Researcher: The target is a Roadblock/LAMTOR2 domain-containing protein from Deinococcales.

Target sequence: MDVRDILKDVAQIKGITAAAVVSLEGFVIESTSNGDAAVDLDFLGGVASSSATSAQSLIDAFGKGKMNHMMIEFDEGPVLMSTLGDFMLLTTLESAQDLGRVRFQLKKFLPQLSSALQA

Starting minibinder sequence: SVEEEKKEIMEELMEVKEELEAQGQSKKFVIGGMQAMVLRKKSEVKNEELREFLRELLKELRAQ

Here is the predicted structure of the unmutated complex.
């Protein structure tokens, strides 16, 4: 399966409003949304890349290795960023209450995305 | 035809390269943008010969 097909399946997880795969340079590889949310994922890709770089700098100050996940909670639900080697999976959620379940359901997709990105 | 599509893919790839180089971007950033274009195209294409062509392009880009 290619990145686009896997991402469509990710977006079908209940509670996800949008999903994107972004390179560390900020290039959006693929994006999709579930529902009528009009999110500019291209613009978000550049911001996500910068945010991940800053988060990694903080982690480096603690000497604790590499970022695996980053969650930012805001008024209209959280964004979850998950590292995939030289890429990231971004998901936007309806509610922070969905975070635990969404993270559990994402576990099977992260290896699939990593494999498709290396193919 | 497959050969026409390969040519079109290469033209698009070179346009991405030239545009990013004209912006003064680093070699790593330019290769990143080219890789992104090829990955997007691979998700769109069904013909197996074209898909193999795109895999070889990715391999070459990653070797740099």
């Amino acid at each position: 399966m290619d990145v686009r097909d896997i991402l469509k399946d990710v977006a079908q997880i209940k509670g996800i409003t949008a999903a994107a795969v972004v390179s560390l340079e900020g290039f959006v590889i693929e994006s999709t949304s579930n529902g009528d949310a009009a999110v500019d994922l291209d613009f978000l890709g550049g911001v996500a890349s910068s945010s991940a770089t800053s988060a990694q700098s903080l982690i480096d100050a603690f000497g604790k290795g590499k970022m695996n996940h980053m969650m930012i909670e805001f008024d209209e639900g959280p964004v979850l960023m998950s590292t995939l080697g030289d890429f990231m999976l971004l998901t936007t959620l309806e509610s922070a209450q969905d975070l635990g379940r969404v993270r559990f359901q994402l576990k099977k997709f992260l290896p699939q995305l990593s494999s498709a990105l290396q193919a | 035809s497959v050969e026409e599509e390969k040519k079109e893919i290469m033209e698009e790839l070179m346009e991405v390269k030239e545009e990013l180089e004209a912006q003064g971007q680093s070699k790593k950033f330019v290769i990143g943008g080219m890789q992104a274009m090829v990955l997007r195209k691979k998700s769109e294409v069904k013909n197996e010969e074209l898909r193999e062509f795109l895999r070889e392009l990715l391999k070459e880009l990653r070797a740099q």

Modeller: All structures and binding changes here come from a model's predictions for each variant, not from measurements.

Researcher: The first trial makes Gln35Arg, Leu58Asn and Lys59Arg in the binder. What happens?

Modeller: It ranks better and becomes the current lead. In the binder's second helix, Gln35 only grazes target Phe87, whereas Arg35 lies against that ring, forms a salt bridge with Asp86 and hydrogen-bonds to the Leu117 backbone. In the third helix, Leu58 hardly reaches the target's tail, but Asn58 bonds to the backbone of Leu117, Gln118 and Ala119. Arg59 just brushes Gln118, and binder Arg62 loses its bond to Leu117. Polar partners for exposed backbone plausibly help, though the substitutions share the credit.

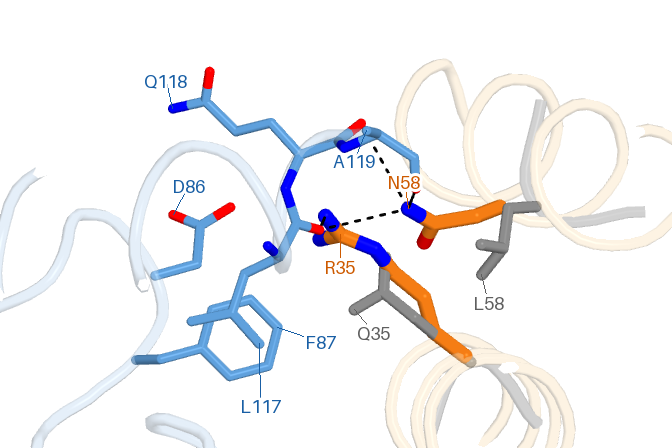
Gln35Arg and Leu58Asn with target Asp86, Phe87 and Leu117 to Ala119, showing old side chains in gray, new ones in orange and target residues in blue. Throughout, dashed lines are the polar contacts of just the one model drawn; the discussion ignores those that don't recur across predictions.

Researcher: What about Lys28Tyr, in the second helix?

Modeller: Predicted binding is much weaker. Both lysine and tyrosine make only glancing contact with target Glu25, so the contacts don't explain the drop.

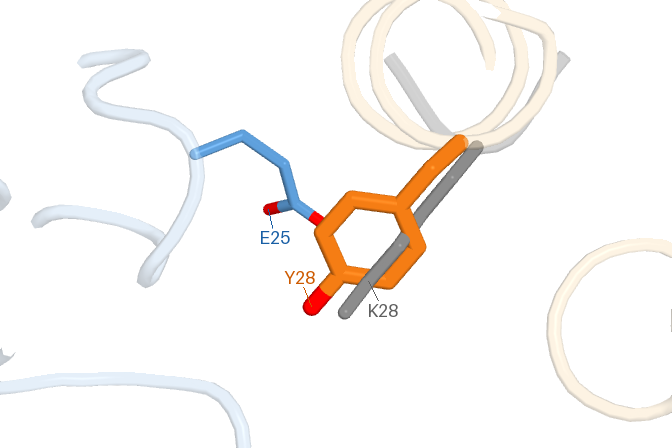
Lys28Tyr beside target Glu25.

Researcher: How do Phe29Val, Leu39Arg and Arg59Leu fare together?

Modeller: They rank far worse, and the model cannot place the binder reliably. In the current lead, Phe29 rests against target Glu25 and Phe27, Leu39 against Phe87 and Leu117, and Arg59 skims Gln118. Shrinking the ring or pushing a charge into a hydrophobic patch could each be costly, but this trial can't separate them.

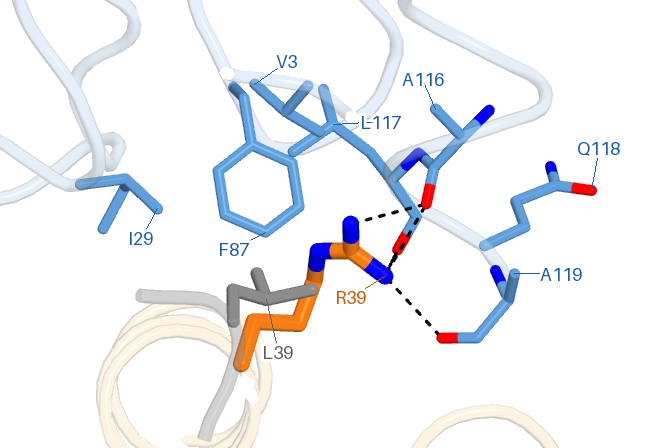
Leu39Arg among target residues including Ile29, Phe87 and Leu117.

Researcher: And Leu39Gln alone?

Modeller: It ranks about the same, so leucine stays. Gln39 keeps the contacts with target Phe87 and Leu117, reaches Ile29 and hydrogen-bonds to the Leu117 backbone. Binder Lys42 trades its salt bridge with Asp2 for backbone bonds to Ala116 and Ala119, while Arg35 leaves Phe87 and Asn58 releases Leu117. Gains and losses seem to cancel.

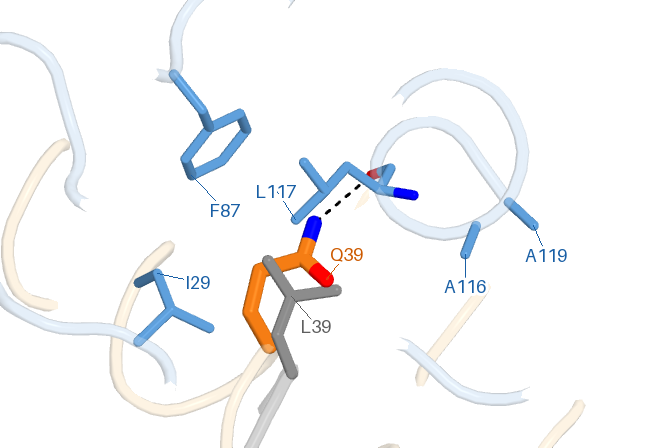
Leu39Gln with target Ile29, Phe87, Ala116, Leu117 and Ala119.

Researcher: What does the neighboring Arg40Glu do?

Modeller: It is predicted to weaken binding greatly. Arg40 hydrogen-bonds to the backbone of target Val28 and lies along Ile29, while Glu40 only brushes Arg4, Ile29 and Glu30. Glutamate is shorter, cannot donate a hydrogen bond to a backbone carbonyl and brings negative charge near Glu30, all of which probably count against it.

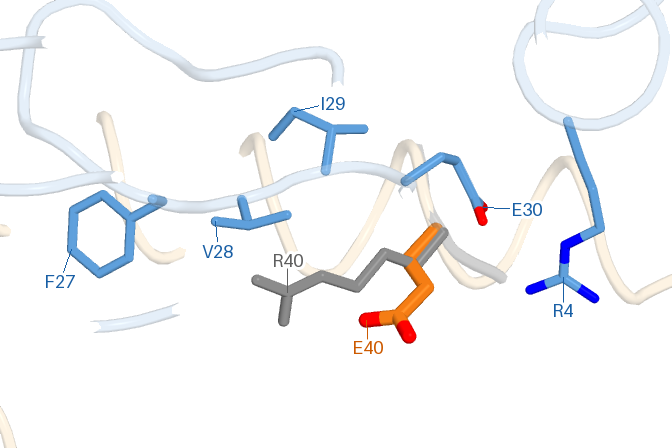
Arg40Glu with target Arg4 and Phe27 to Glu30.

Researcher: Suppose the second helix takes Ala36Arg and Ser43Thr.

Modeller: That pair is computed to be highly unfavorable, with no dependable binding arrangement. In the current lead, Ala36 sits against target Phe27 and Ser43 against Arg4. I suspect arginine is too large for alanine's space, though threonine's part is unknown.

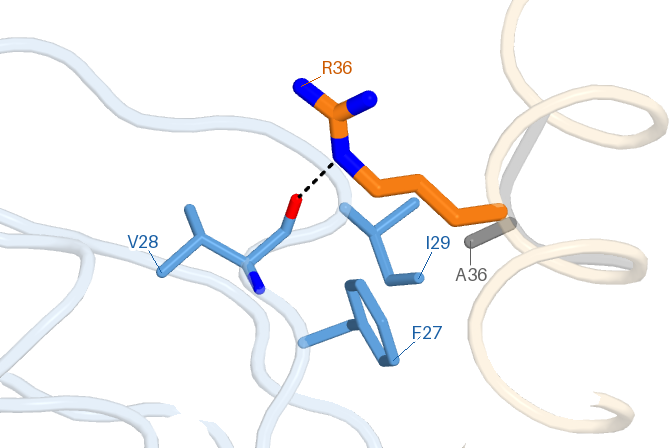
Ala36Arg near target Phe27, Val28 and Ile29.

Researcher: How about Gly32Leu, Glu44Thr and Asn58His?

Modeller: This variant also ranks far worse, and its placement is uncertain. In the current lead, Gly32 lies just within reach of target Glu25 and Phe27, Glu44 forms a salt bridge with Arg4, and Asn58 holds the tail's backbone. Crowding at 32, lost charge at 44 or altered hydrogen bonding at 58 could each contribute.

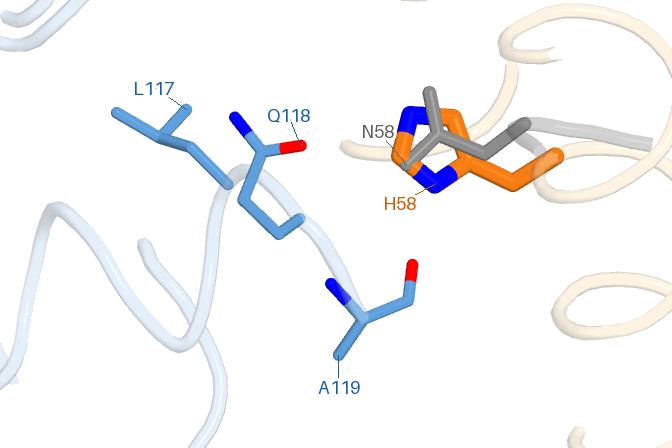
Asn58His beside target Leu117, Gln118 and Ala119.

Researcher: What comes of Phe29Tyr?

Modeller: Predicted binding is essentially unchanged, and phenylalanine is kept. Either ring rests against target Glu25 and Phe27, and the added hydroxyl finds no new partner.

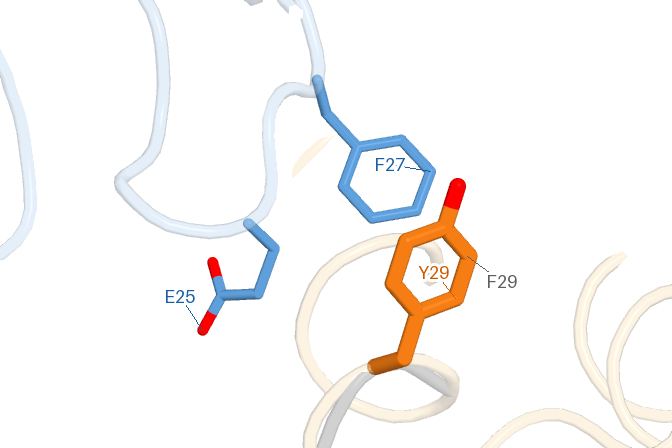
Phe29Tyr with target Glu25 and Phe27.

Researcher: And Lys28Thr?

Modeller: It ranks level with the current lead, which keeps its lysine. Threonine, too, only grazes target Glu25. Positive charge therefore seems dispensable here, and tyrosine's trouble may lie in its bulky ring.

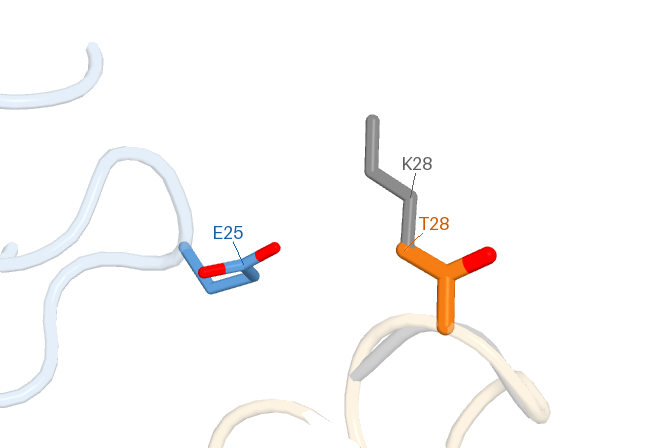
Lys28Thr beside target Glu25.

Researcher: What is the result of Gly32Ser with Glu44Asp?

Modeller: The pair is predicted to strengthen binding and joins the current lead. Where glycine hardly makes contact, Ser32 hydrogen-bonds to target Ser23 and Glu25 and fits against Glu25 and Phe27. Asp44 preserves the salt bridge with Arg4, and Leu20, in the binder's first helix, now meets Phe27. A small hydroxyl satisfying this polar edge is the likelier explanation, but neither substitution is tested alone.

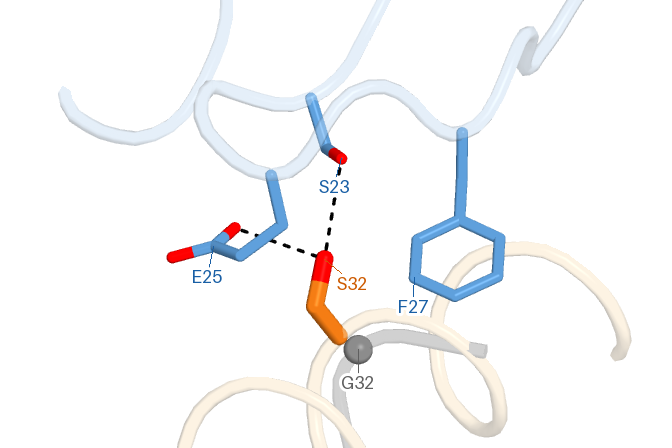
Gly32Ser with target Ser23, Glu25 and Phe27.

Researcher: What about Gly33Asn and Arg40Lys, both in the second helix?

Modeller: Predicted binding is far weaker. Asn33 presses against target Phe27, which glycine only skims, and binder Leu20 loses its contact with that ring. Lys40 retains arginine's bond to the Val28 backbone and its contact with Ile29. Asparagine may be crowding Leu20 out, although a cost from lysine can't be excluded.

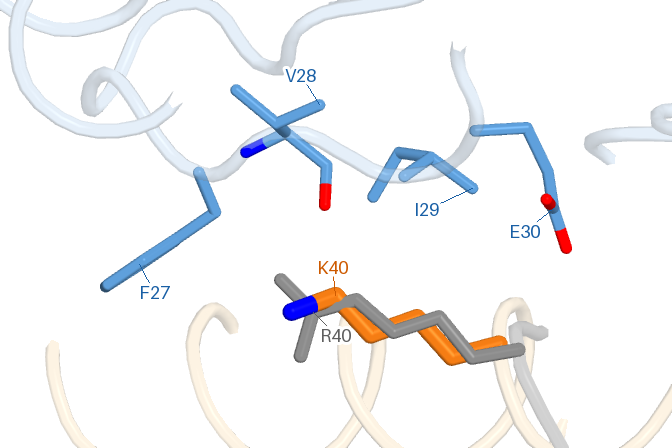
Arg40Lys with target Phe27 to Glu30.

Researcher: How does Lys42Tyr, further along that helix, fare?

Modeller: It ranks better, and Tyr42 is carried forward. Lysine's salt bridge with target Asp2 gives way to a ring lying against the same residue. Contacts at the target's tail shift as well: binder Arg35 gains a bond to the Gln118 backbone, Arg55 moves from Ala119 to Gln118 and bonds to it through backbone, and Asn58 loses its bonds to the backbone of Gln118 and Ala119. The benefit may come from the broader side chain or from this rearrangement.

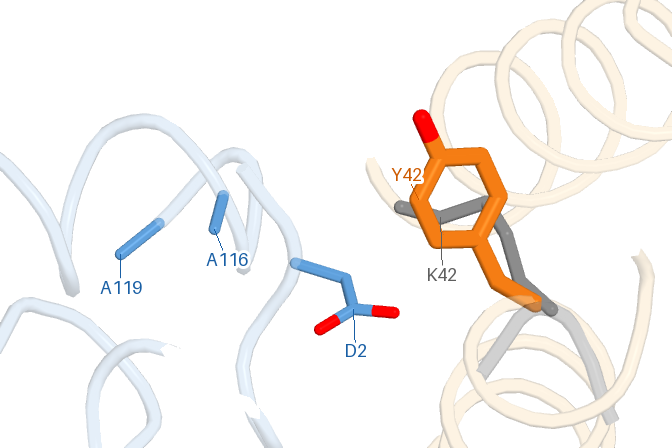
Lys42Tyr with target Asp2, Ala116 and Ala119.

Researcher: What does Ala36Gly do?

Modeller: It is computed to be very unfavorable, and the model no longer settles on a complex. The substitution removes just the methyl group that touches target Phe27. That small contact may be central to the fit, and glycine also tends to destabilize a helix.

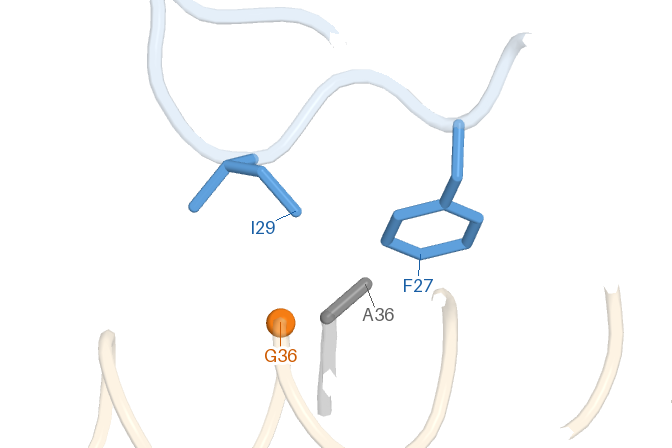
Ala36Gly near target Phe27 and Ile29.

Researcher: And restoring the starting residue with Asn58Leu?

Modeller: That ranks worse. Asn58 hydrogen-bonds to target Gln118 and the Leu117 backbone, whereas leucine's side chain can form no such bonds and merely brushes Ala119. Binder Tyr42 and Arg55 pick up contact with Ala119, but Arg35 loses its bonds to the tail and Lys28 slips off Glu25. Asparagine appears to help organize the network around the tail.

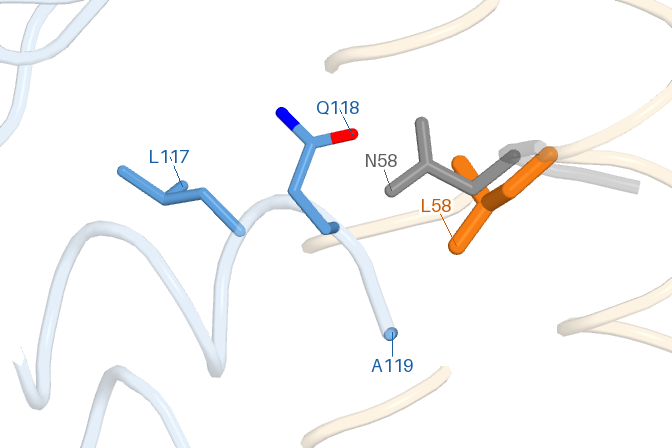
Asn58Leu beside target Leu117, Gln118 and Ala119.

Researcher: What happens when Arg35Gln accompanies Ala36Gly?

Modeller: Predicted binding is again much weaker, with no trustworthy complex. Glutamine cannot reproduce Arg35's salt bridge with target Asp86, and the contacts with Phe87 and the tail are also at stake. But Ala36Gly does comparable damage alone, so this says little about position 35.

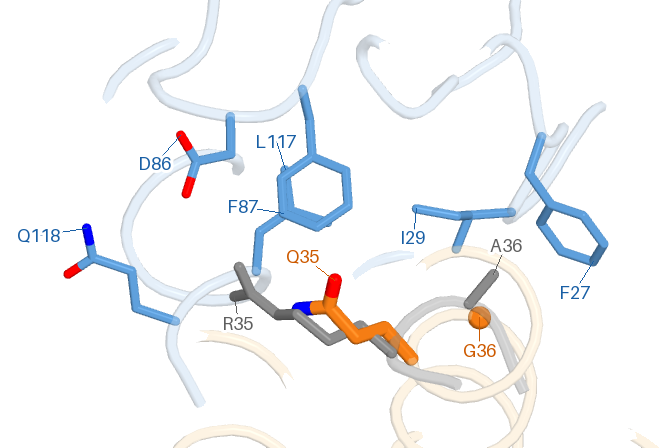
Arg35Gln and Ala36Gly with target residues including Phe27, Asp86, Phe87 and Leu117.

Researcher: How about Gly33Ala with Arg62Lys?

Modeller: They rank worse, so neither is kept. Ala33 makes closer contact with target Phe27 than glycine does. In the third helix, Lys62 keeps the hydrogen bond to the Gln118 backbone but loses arginine's snug fit against that residue. Either could be responsible, though both variants that enlarge position 33 rank lower.

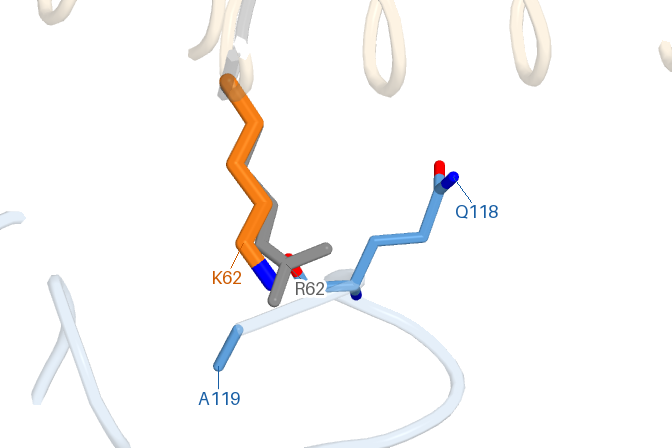
Arg62Lys beside target Gln118 and Ala119.

Researcher: Which design is best overall?

Modeller: The current lead, carrying Gln35Arg, Leu58Asn, Lys59Arg, Gly32Ser, Glu44Asp and Lys42Tyr. It ranks far better than the start, and its interface is predicted with confidence.

Final sequence: SVEEEKKEIMEELMEVKEELEAQGQSKKFVISGMRAMVLRKYSDVKNEELREFLRELNRELRAQ

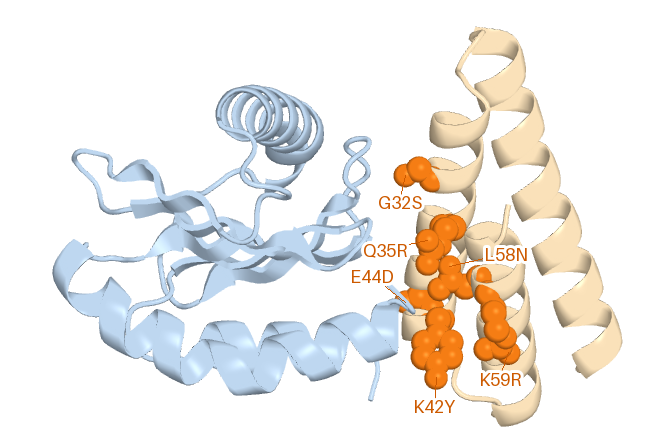
The whole final complex, with the target in pale blue, the binder in pale orange and side chains that differ from the start as orange spheres.

Researcher: So what does this target want from a binder?

Modeller: The predictions favor a second helix fitted closely around target Phe27. That means alanine at binder position 36 and an aromatic ring at 29, either phenylalanine or tyrosine, supported by Leu20 from the first helix. A small hydroxyl at 32 appears to suit target Ser23 and Glu25. Leucine or uncharged glutamine at 39 covers the hydrophobic patch of target Ile29, Phe87 and Leu117.

Around that core, they favor well-placed polar groups. Binder Arg40 bonds to the Val28 backbone, Arg35 links Asp86 to the target's tail, and Asn58 and Arg62 hold that tail from the third helix. An acidic residue at 44 pairs with target Arg4. At target Asp2, the model prefers tyrosine to lysine at binder position 42, while binder Arg51 supplies a salt bridge.

Judged singly, the binder residues to avoid are glycine at 36, glutamate at 40, tyrosine at 28 and, less severely, leucine at 58. The predictions also caution against enlarging 33, valine at 29, leucine at 32 and arginine at 36 or 39, but that evidence comes only from combined substitutions.